Interviewer: The target is lactoylglutathione lyase, with the sequence: MKPFLEHLNMTSTDVDETVRFLMTAMPEFSIRGAGGGEKAQRWVHVGTDDSYLCIEDRGATERGPHRPYVHPGMNHMGFVVSDSAALAKRMQEAGYKQGAKYLDHPHRHRYYFFDHDGNEYEFVEYFSEDPSEKNKYES

The starting nanobody is: QLQLVESGGGLVQAGGSMRLSCAASRNIISMEVGWHRQAPGKQRELVAKIYFDGAYYADSVKGRFTISRDNTKNTVYLQMNSLKVEDTAVYYCAAYDMRSGELYWGQGTQVTVSS

Predicted starting complex, target first:
Amino acid sequence: MKPFLEHLNMTSTDVDETVRFLMTAMPEFSIRGAGGGEKAQRWVHVGTDDSYLCIEDRGATERGPHRPYVHPGMNHMGFVVSDSAALAKRMQEAGYKQGAKYLDHPHRHRYYFFDHDGNEYEFVEYFSEDPSEKNKYES
Amino acid sequence: QLQLVESGGGLVQAGGSMRLSCAASRNIISMEVGWHRQAPGKQRELVAKIYFDGAYYADSVKGRFTISRDNTKNTVYLQMNSLKVEDTAVYYCAAYDMRSGELYWGQGTQVTVSS
């Protein structure tokens, strides 16, 4: 079995809202489990049978000082999706802040959105199954 | 405790339409709510689910079924159009409360599609 990214664990100022963001963008995701009650350490696992995000409540009410693309750390998360245009429409209609979009690559489209905590998510749709086409870095 | 009560099932001719309702005994806004079905001799399968603005559909019903919710009535609906004999099953409403980790099921409602 090849290694794969099985999960990412992150803190949210509002777990329900982060889950709402993820499942609005990717309705194929499910809530895999939840625990920790209504107080600190509440957690929710959202994803597929094979991979997920763990969203935790640690009592935070605001994002910390980390600035993506400036400070060391995570800049964005990327997900493969099957209909990126429909995704973008759902996210816009739900009122989420849109980032960049890149629609000129011959074998993929990419859309970016921000959750309520300012985390950036990339949604990529591929139009080829050929690795030489889908993994091509120049447009 | 959460109680889920399905209604709206019955007999319908192929090509027809039917709307199922799942009435909840309390607010379910923050829950993942879904419709499952079980045909005779088959395993129960997910048909559609909804969480806020995100709706998912199994491939077998995509384009024909629509899940929706009315939060003022604590009710989730399944609009079933272009019904096929293969859609015959007992349909169950399920709600997952991600704050308690509890999964709730309704009693089921029979949908029978005749040719």

All structures and outcomes here are model predictions, so experiments might show something different.

The first trial makes Y56F in CDR2 and R99E in CDR3, numbering sequentially along each chain. What happens?

Designer: The pair ranks far worse. In the starting design, binder Tyr56 rests against target Pro27 and Glu28, while binder Arg99 forms a salt bridge with target Asp16, close to target Arg42. The variant cannot be placed reliably. Repulsion between the new glutamate and Asp16 is plausible, but neither replacement is isolated.

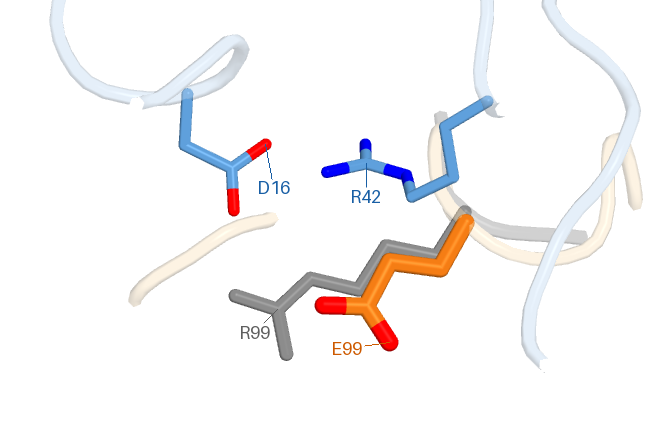
R99E near target Asp16 and Arg42, with the old side chain gray, the new one orange and target residues blue. Throughout, dashed lines are the polar contacts of just the one model drawn; a bond that most other predictions lack is treated as absent in the text.

Interviewer: What about Y56F with K49E, also in CDR2?

Designer: This is predicted to weaken binding greatly, so the start remains the parent sequence. Binder Lys49 hydrogen-bonds to the backbone of target Pro27 and Phe29. Glutamate cannot donate such bonds, which may explain why no dependable complex emerges, although Y56F could contribute.

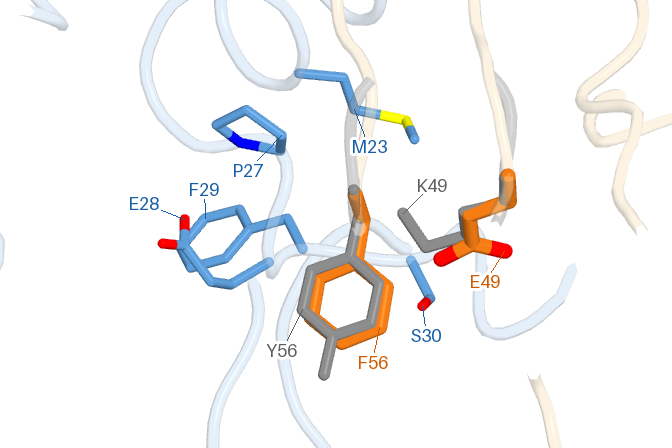
K49E and Y56F overlaid on the parent pose, beside target Pro27, Glu28, Phe29 and Ser30.

Interviewer: How do E32Q in CDR1 and M98Y in CDR3 fare?

Designer: They rank better and enter the parent sequence. Binder residue 32 trades contact with target Met23 for packing and a backbone hydrogen bond at target Ile31. Binder Tyr98 keeps methionine's contacts with target Ile31 and Val44, exchanges Val19 for Ala34, and hydrogen-bonds to Asp16. Either new donor could help. Elsewhere, binder Lys49 gains a hydrogen bond to target Ser30, and binder Tyr96 loses one to target Ala34.

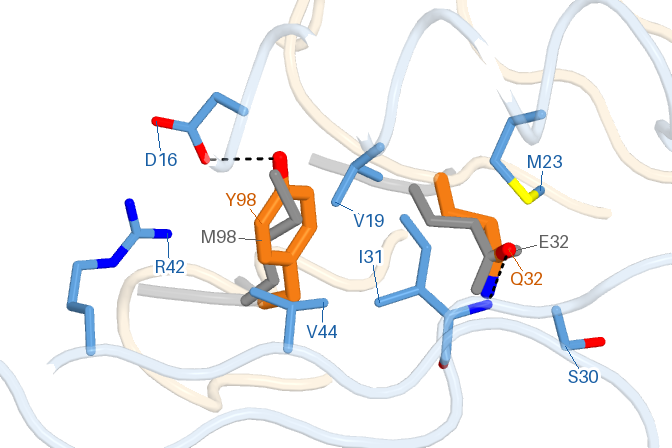
M98Y and E32Q among target Asp16, Met23, Ile31 and Val44.

Interviewer: And S30D, in the binder's CDR1?

Designer: The calculation favors it, and it carries forward. Neither serine nor aspartate touches the target consistently, so the contacts do not explain the gain.

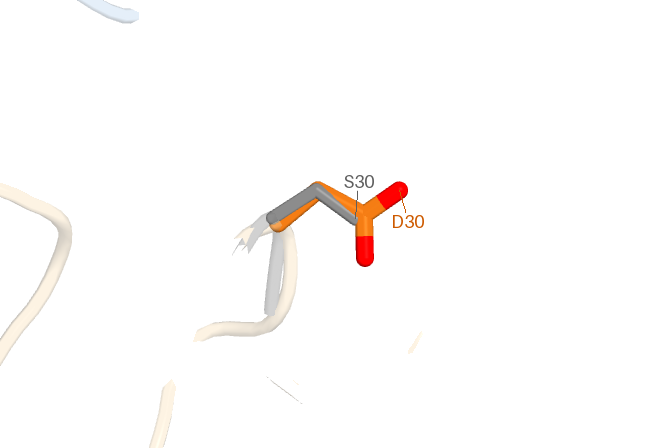
S30D, with no target residue near enough to draw.

Interviewer: What does R99D do by itself?

Designer: It ranks far worse, with no trustworthy binding arrangement. Aspartate cannot reproduce the binder's salt bridge to target Asp16. I infer that pairing with this acid matters more than relieving the like-charge proximity to target Arg42, which also fits the R99E trial.

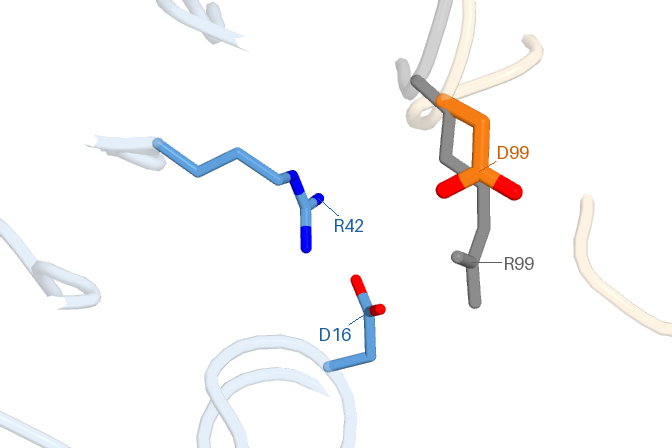
R99D overlaid on the parent pose, near target Asp16 and Arg42.

Interviewer: Suppose Q32L comes with K49Y?

Designer: That is strongly disfavored, and the binder's placement becomes uncertain. Leucine cannot make glutamine's hydrogen bond to the backbone of target Ile31. Tyrosine is probably a poor substitute for the flexible lysine that bonds to target Phe29 and Ser30. Either loss could be responsible.

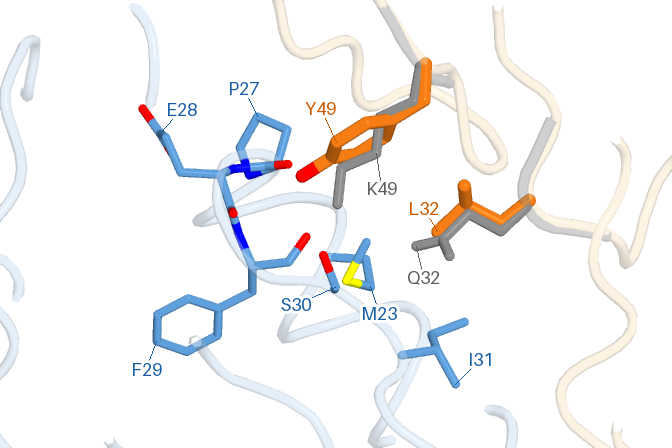
K49Y and Q32L overlaid on the parent pose, beside target Phe29, Ser30 and Ile31.

Interviewer: The next trial combines G54L in CDR2 with Y56F and Y98G. What is the result?

Designer: Binding is predicted to weaken sharply, with no reliable complex to inspect. Glycine removes the ring that meets target Ile31, Ala34 and Val44, along with the hydroxyl bonded to Asp16. Leucine adds bulk where binder Gly54 only grazes target Met23, Thr24 and Pro27. The three effects cannot be separated.

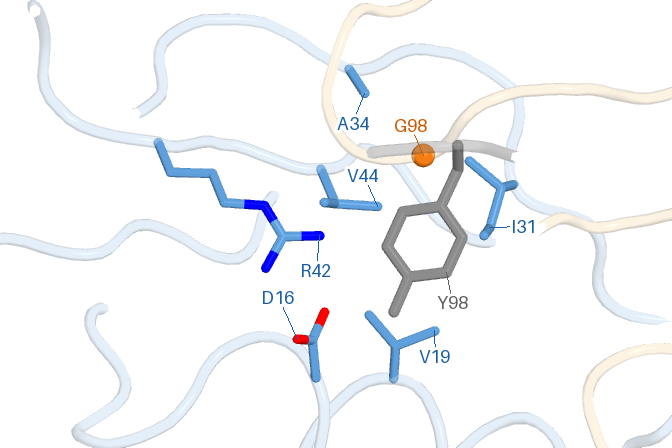
Y98G among target Asp16, Ile31, Ala34 and Val44.

Interviewer: How about Y51V and D53Q in CDR2?

Designer: Together they rank far worse. Binder Tyr51 covers target Val19, Arg20 and Met23 on a helix, plus Ile31, and binder Asp53 forms a salt bridge with that arginine. The variant has no well-defined placement, but valine presumably covers less surface, and glutamine gives up the charge.

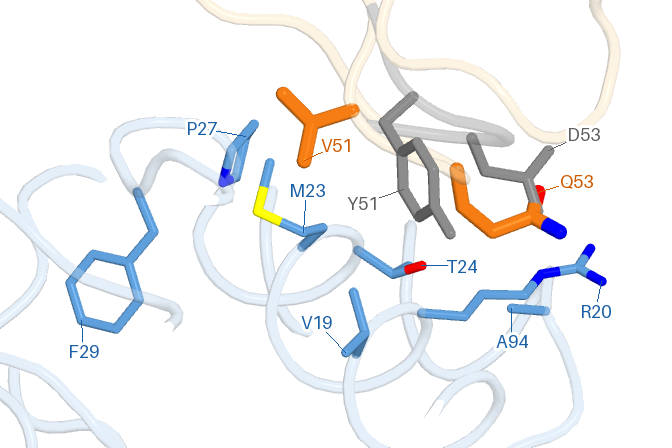
Y51V and D53Q overlaid on the parent pose, near target Val19, Arg20 and Met23.

Interviewer: And F52Y, between those two?

Designer: It ranks about the same, so the parent sequence stays. Both rings lie against target Arg20, and the added hydroxyl finds no new partner.

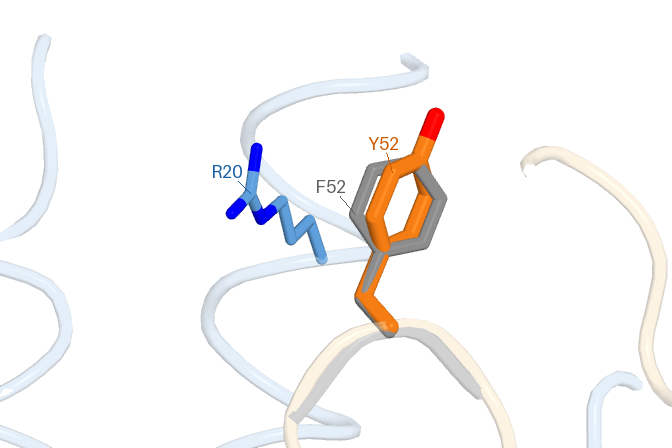
F52Y beside target Arg20.

Interviewer: What comes of Y98I?

Designer: It is disfavored by the calculation. Isoleucine still meets target Ile31, and its backbone bonds to Arg42, but the Asp16 hydrogen bond and the Ala34 and Val44 contacts disappear. Binder Arg99 also loses packing against target Asp16. Binder Tyr96 gains contacts with target Gly33 and Ala34, apparently too little to make up for the shorter, nonpolar side chain.

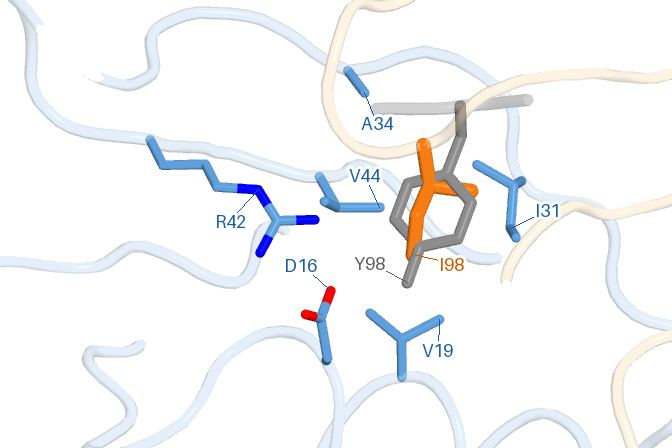
Y98I among target Asp16, Ile31, Arg42 and Val44.

Interviewer: What if Q32E joins Y96F and Y98P in CDR3?

Designer: The combination ranks worse. Binder Glu32 keeps its hold on target Ile31 and adds Met23, while binder Phe96 spreads onto target Gly33 and Ala34. Proline, like isoleucine, meets target Ile31 and Arg42 but loses Asp16 and Val44. That resemblance suggests position 98 contributes, without proving it.

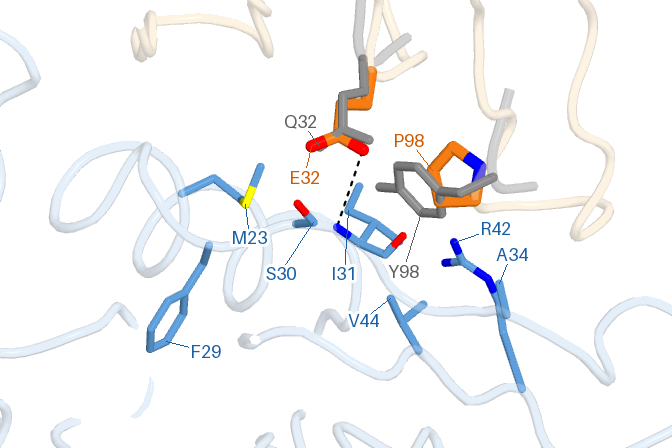
Y98P and Q32E near target Met23, Ile31, Arg42 and Val44.

Interviewer: How does Y51F with Y98R compare?

Designer: It is heavily disfavored and yields no convincing complex. Binder position 51 loses only a hydroxyl. Arginine at 98 would bring a charge toward hydrophobic target Ile31 and Val44 and near positive Arg42, a possible mismatch.

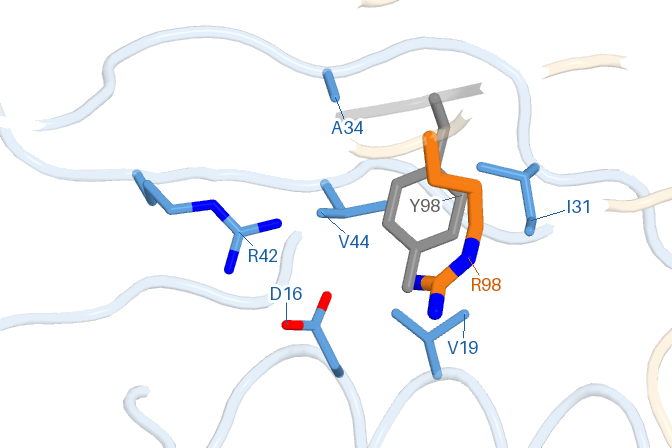
Y98R overlaid on the parent pose, among target Asp16, Ile31, Arg42 and Val44.

Interviewer: What does G54N do?

Designer: It is predicted to strengthen binding and joins the parent sequence. Where glycine hardly reaches, asparagine settles against target Met23, Thr24 and Pro27 and hydrogen-bonds to Thr24. Binder Tyr96 also gains contact with target Gly33. These gains seem to outweigh the loss of the salt bridge between binder Asp53 and target Arg20.

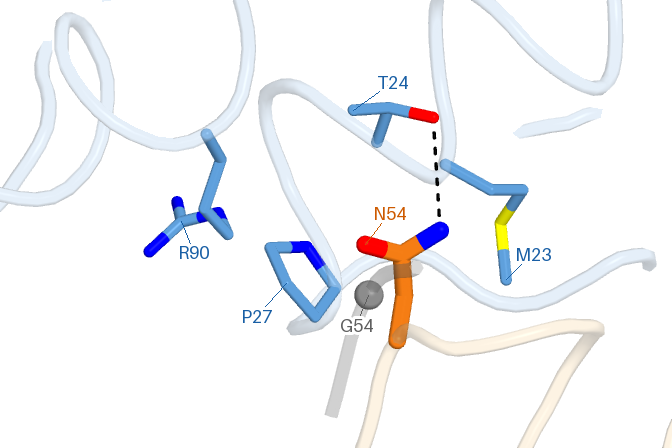
G54N near target Met23, Thr24, Pro27 and Arg90.

Interviewer: And Y51F and A55P in CDR2, with G101S in CDR3?

Designer: They rank better, and all three carry forward. Binder Phe51 keeps tyrosine's contacts, and Pro55, like alanine, just brushes target Pro27. Binder Ser101 bonds to the backbone of target Ala34, where glycine has no steady contact. Binder Gln32 adds target Ser30, binder Tyr98 trades target Ala34 for Val19, and binder Asn54 leaves target Met23. No single replacement earns the credit, though the tolerance of Y51F here points toward Y98R as the earlier problem.

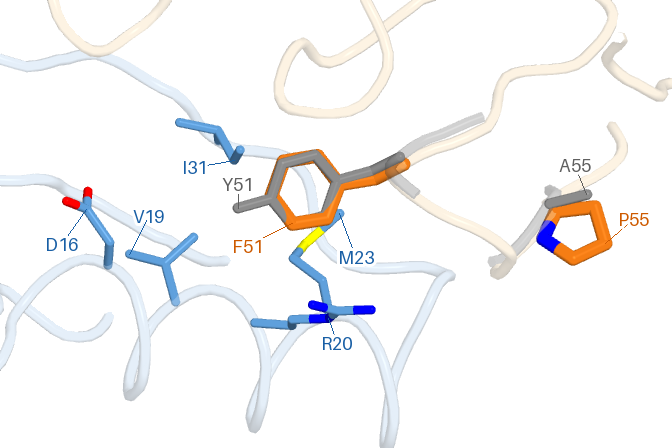
Y51F and A55P with target Val19, Arg20, Met23 and Ile31.

Interviewer: What happens when Q32E, F51Y and Y98M restore three starting residues?

Designer: This is predicted to weaken binding, so the parent sequence stands. Binder Tyr51 makes the same contacts as phenylalanine. Binder Met98 preserves the packing but lacks the hydrogen bond to target Asp16. Target Ser30 loses its contact with binder residue 32 and its bond to binder Lys49, which gains one to the backbone of target Pro27. The losses at Asp16 and Ser30 may both matter.

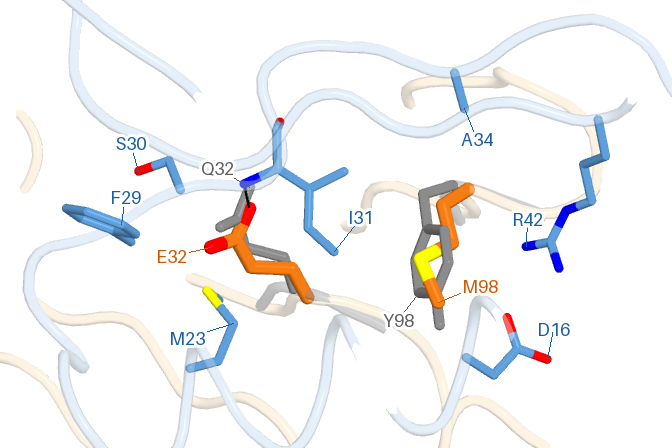
Y98M and Q32E near target Asp16, Ser30 and Ile31.

Interviewer: Which design is best overall?

Designer: The one carrying S30D, E32Q, Y51F, G54N, A55P, M98Y and G101S. It ranks far better than the start, and its interface is predicted with confidence: QLQLVESGGGLVQAGGSMRLSCAASRNIIDMQVGWHRQAPGKQRELVAKIFFDNPYYADSVKGRFTISRDNTKNTVYLQMNSLKVEDTAVYYCAAYDYRSSELYWGQGTQVTVSS

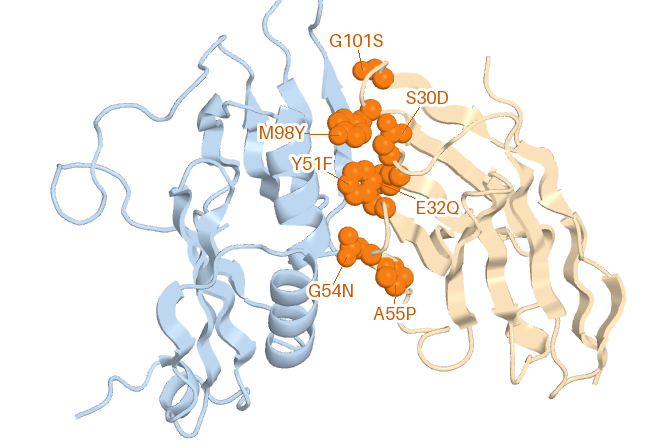
The whole final complex, with the target pale blue, the binder pale orange and side chains that differ from the start as orange spheres.

Interviewer: What does this target want from a binder?

Designer: The predictions favor aromatic packing bordered by hydrogen bonds. In binder CDR3, that means tyrosine at 98, covering target Val19, Ile31 and Val44 while bonding to Asp16, and arginine at 99 to pair with the same acid. In CDR2, they favor a ring at 51 against the target helix, either phenylalanine or tyrosine at 52, and a small amide at 54 for target Thr24.

Along target residues 29 to 34, they favor hydrogen-bond donors: binder Gln32, Lys49 and Ser101, although that evidence comes from combined replacements. Binder Tyr56 and Tyr96 add packing but are never varied alone, and the benefit of binder Asp30 remains unexplained.

The calculation disfavors an acid at binder position 99, and every tested variant that gives up Tyr98, Lys49 or the ring at 51.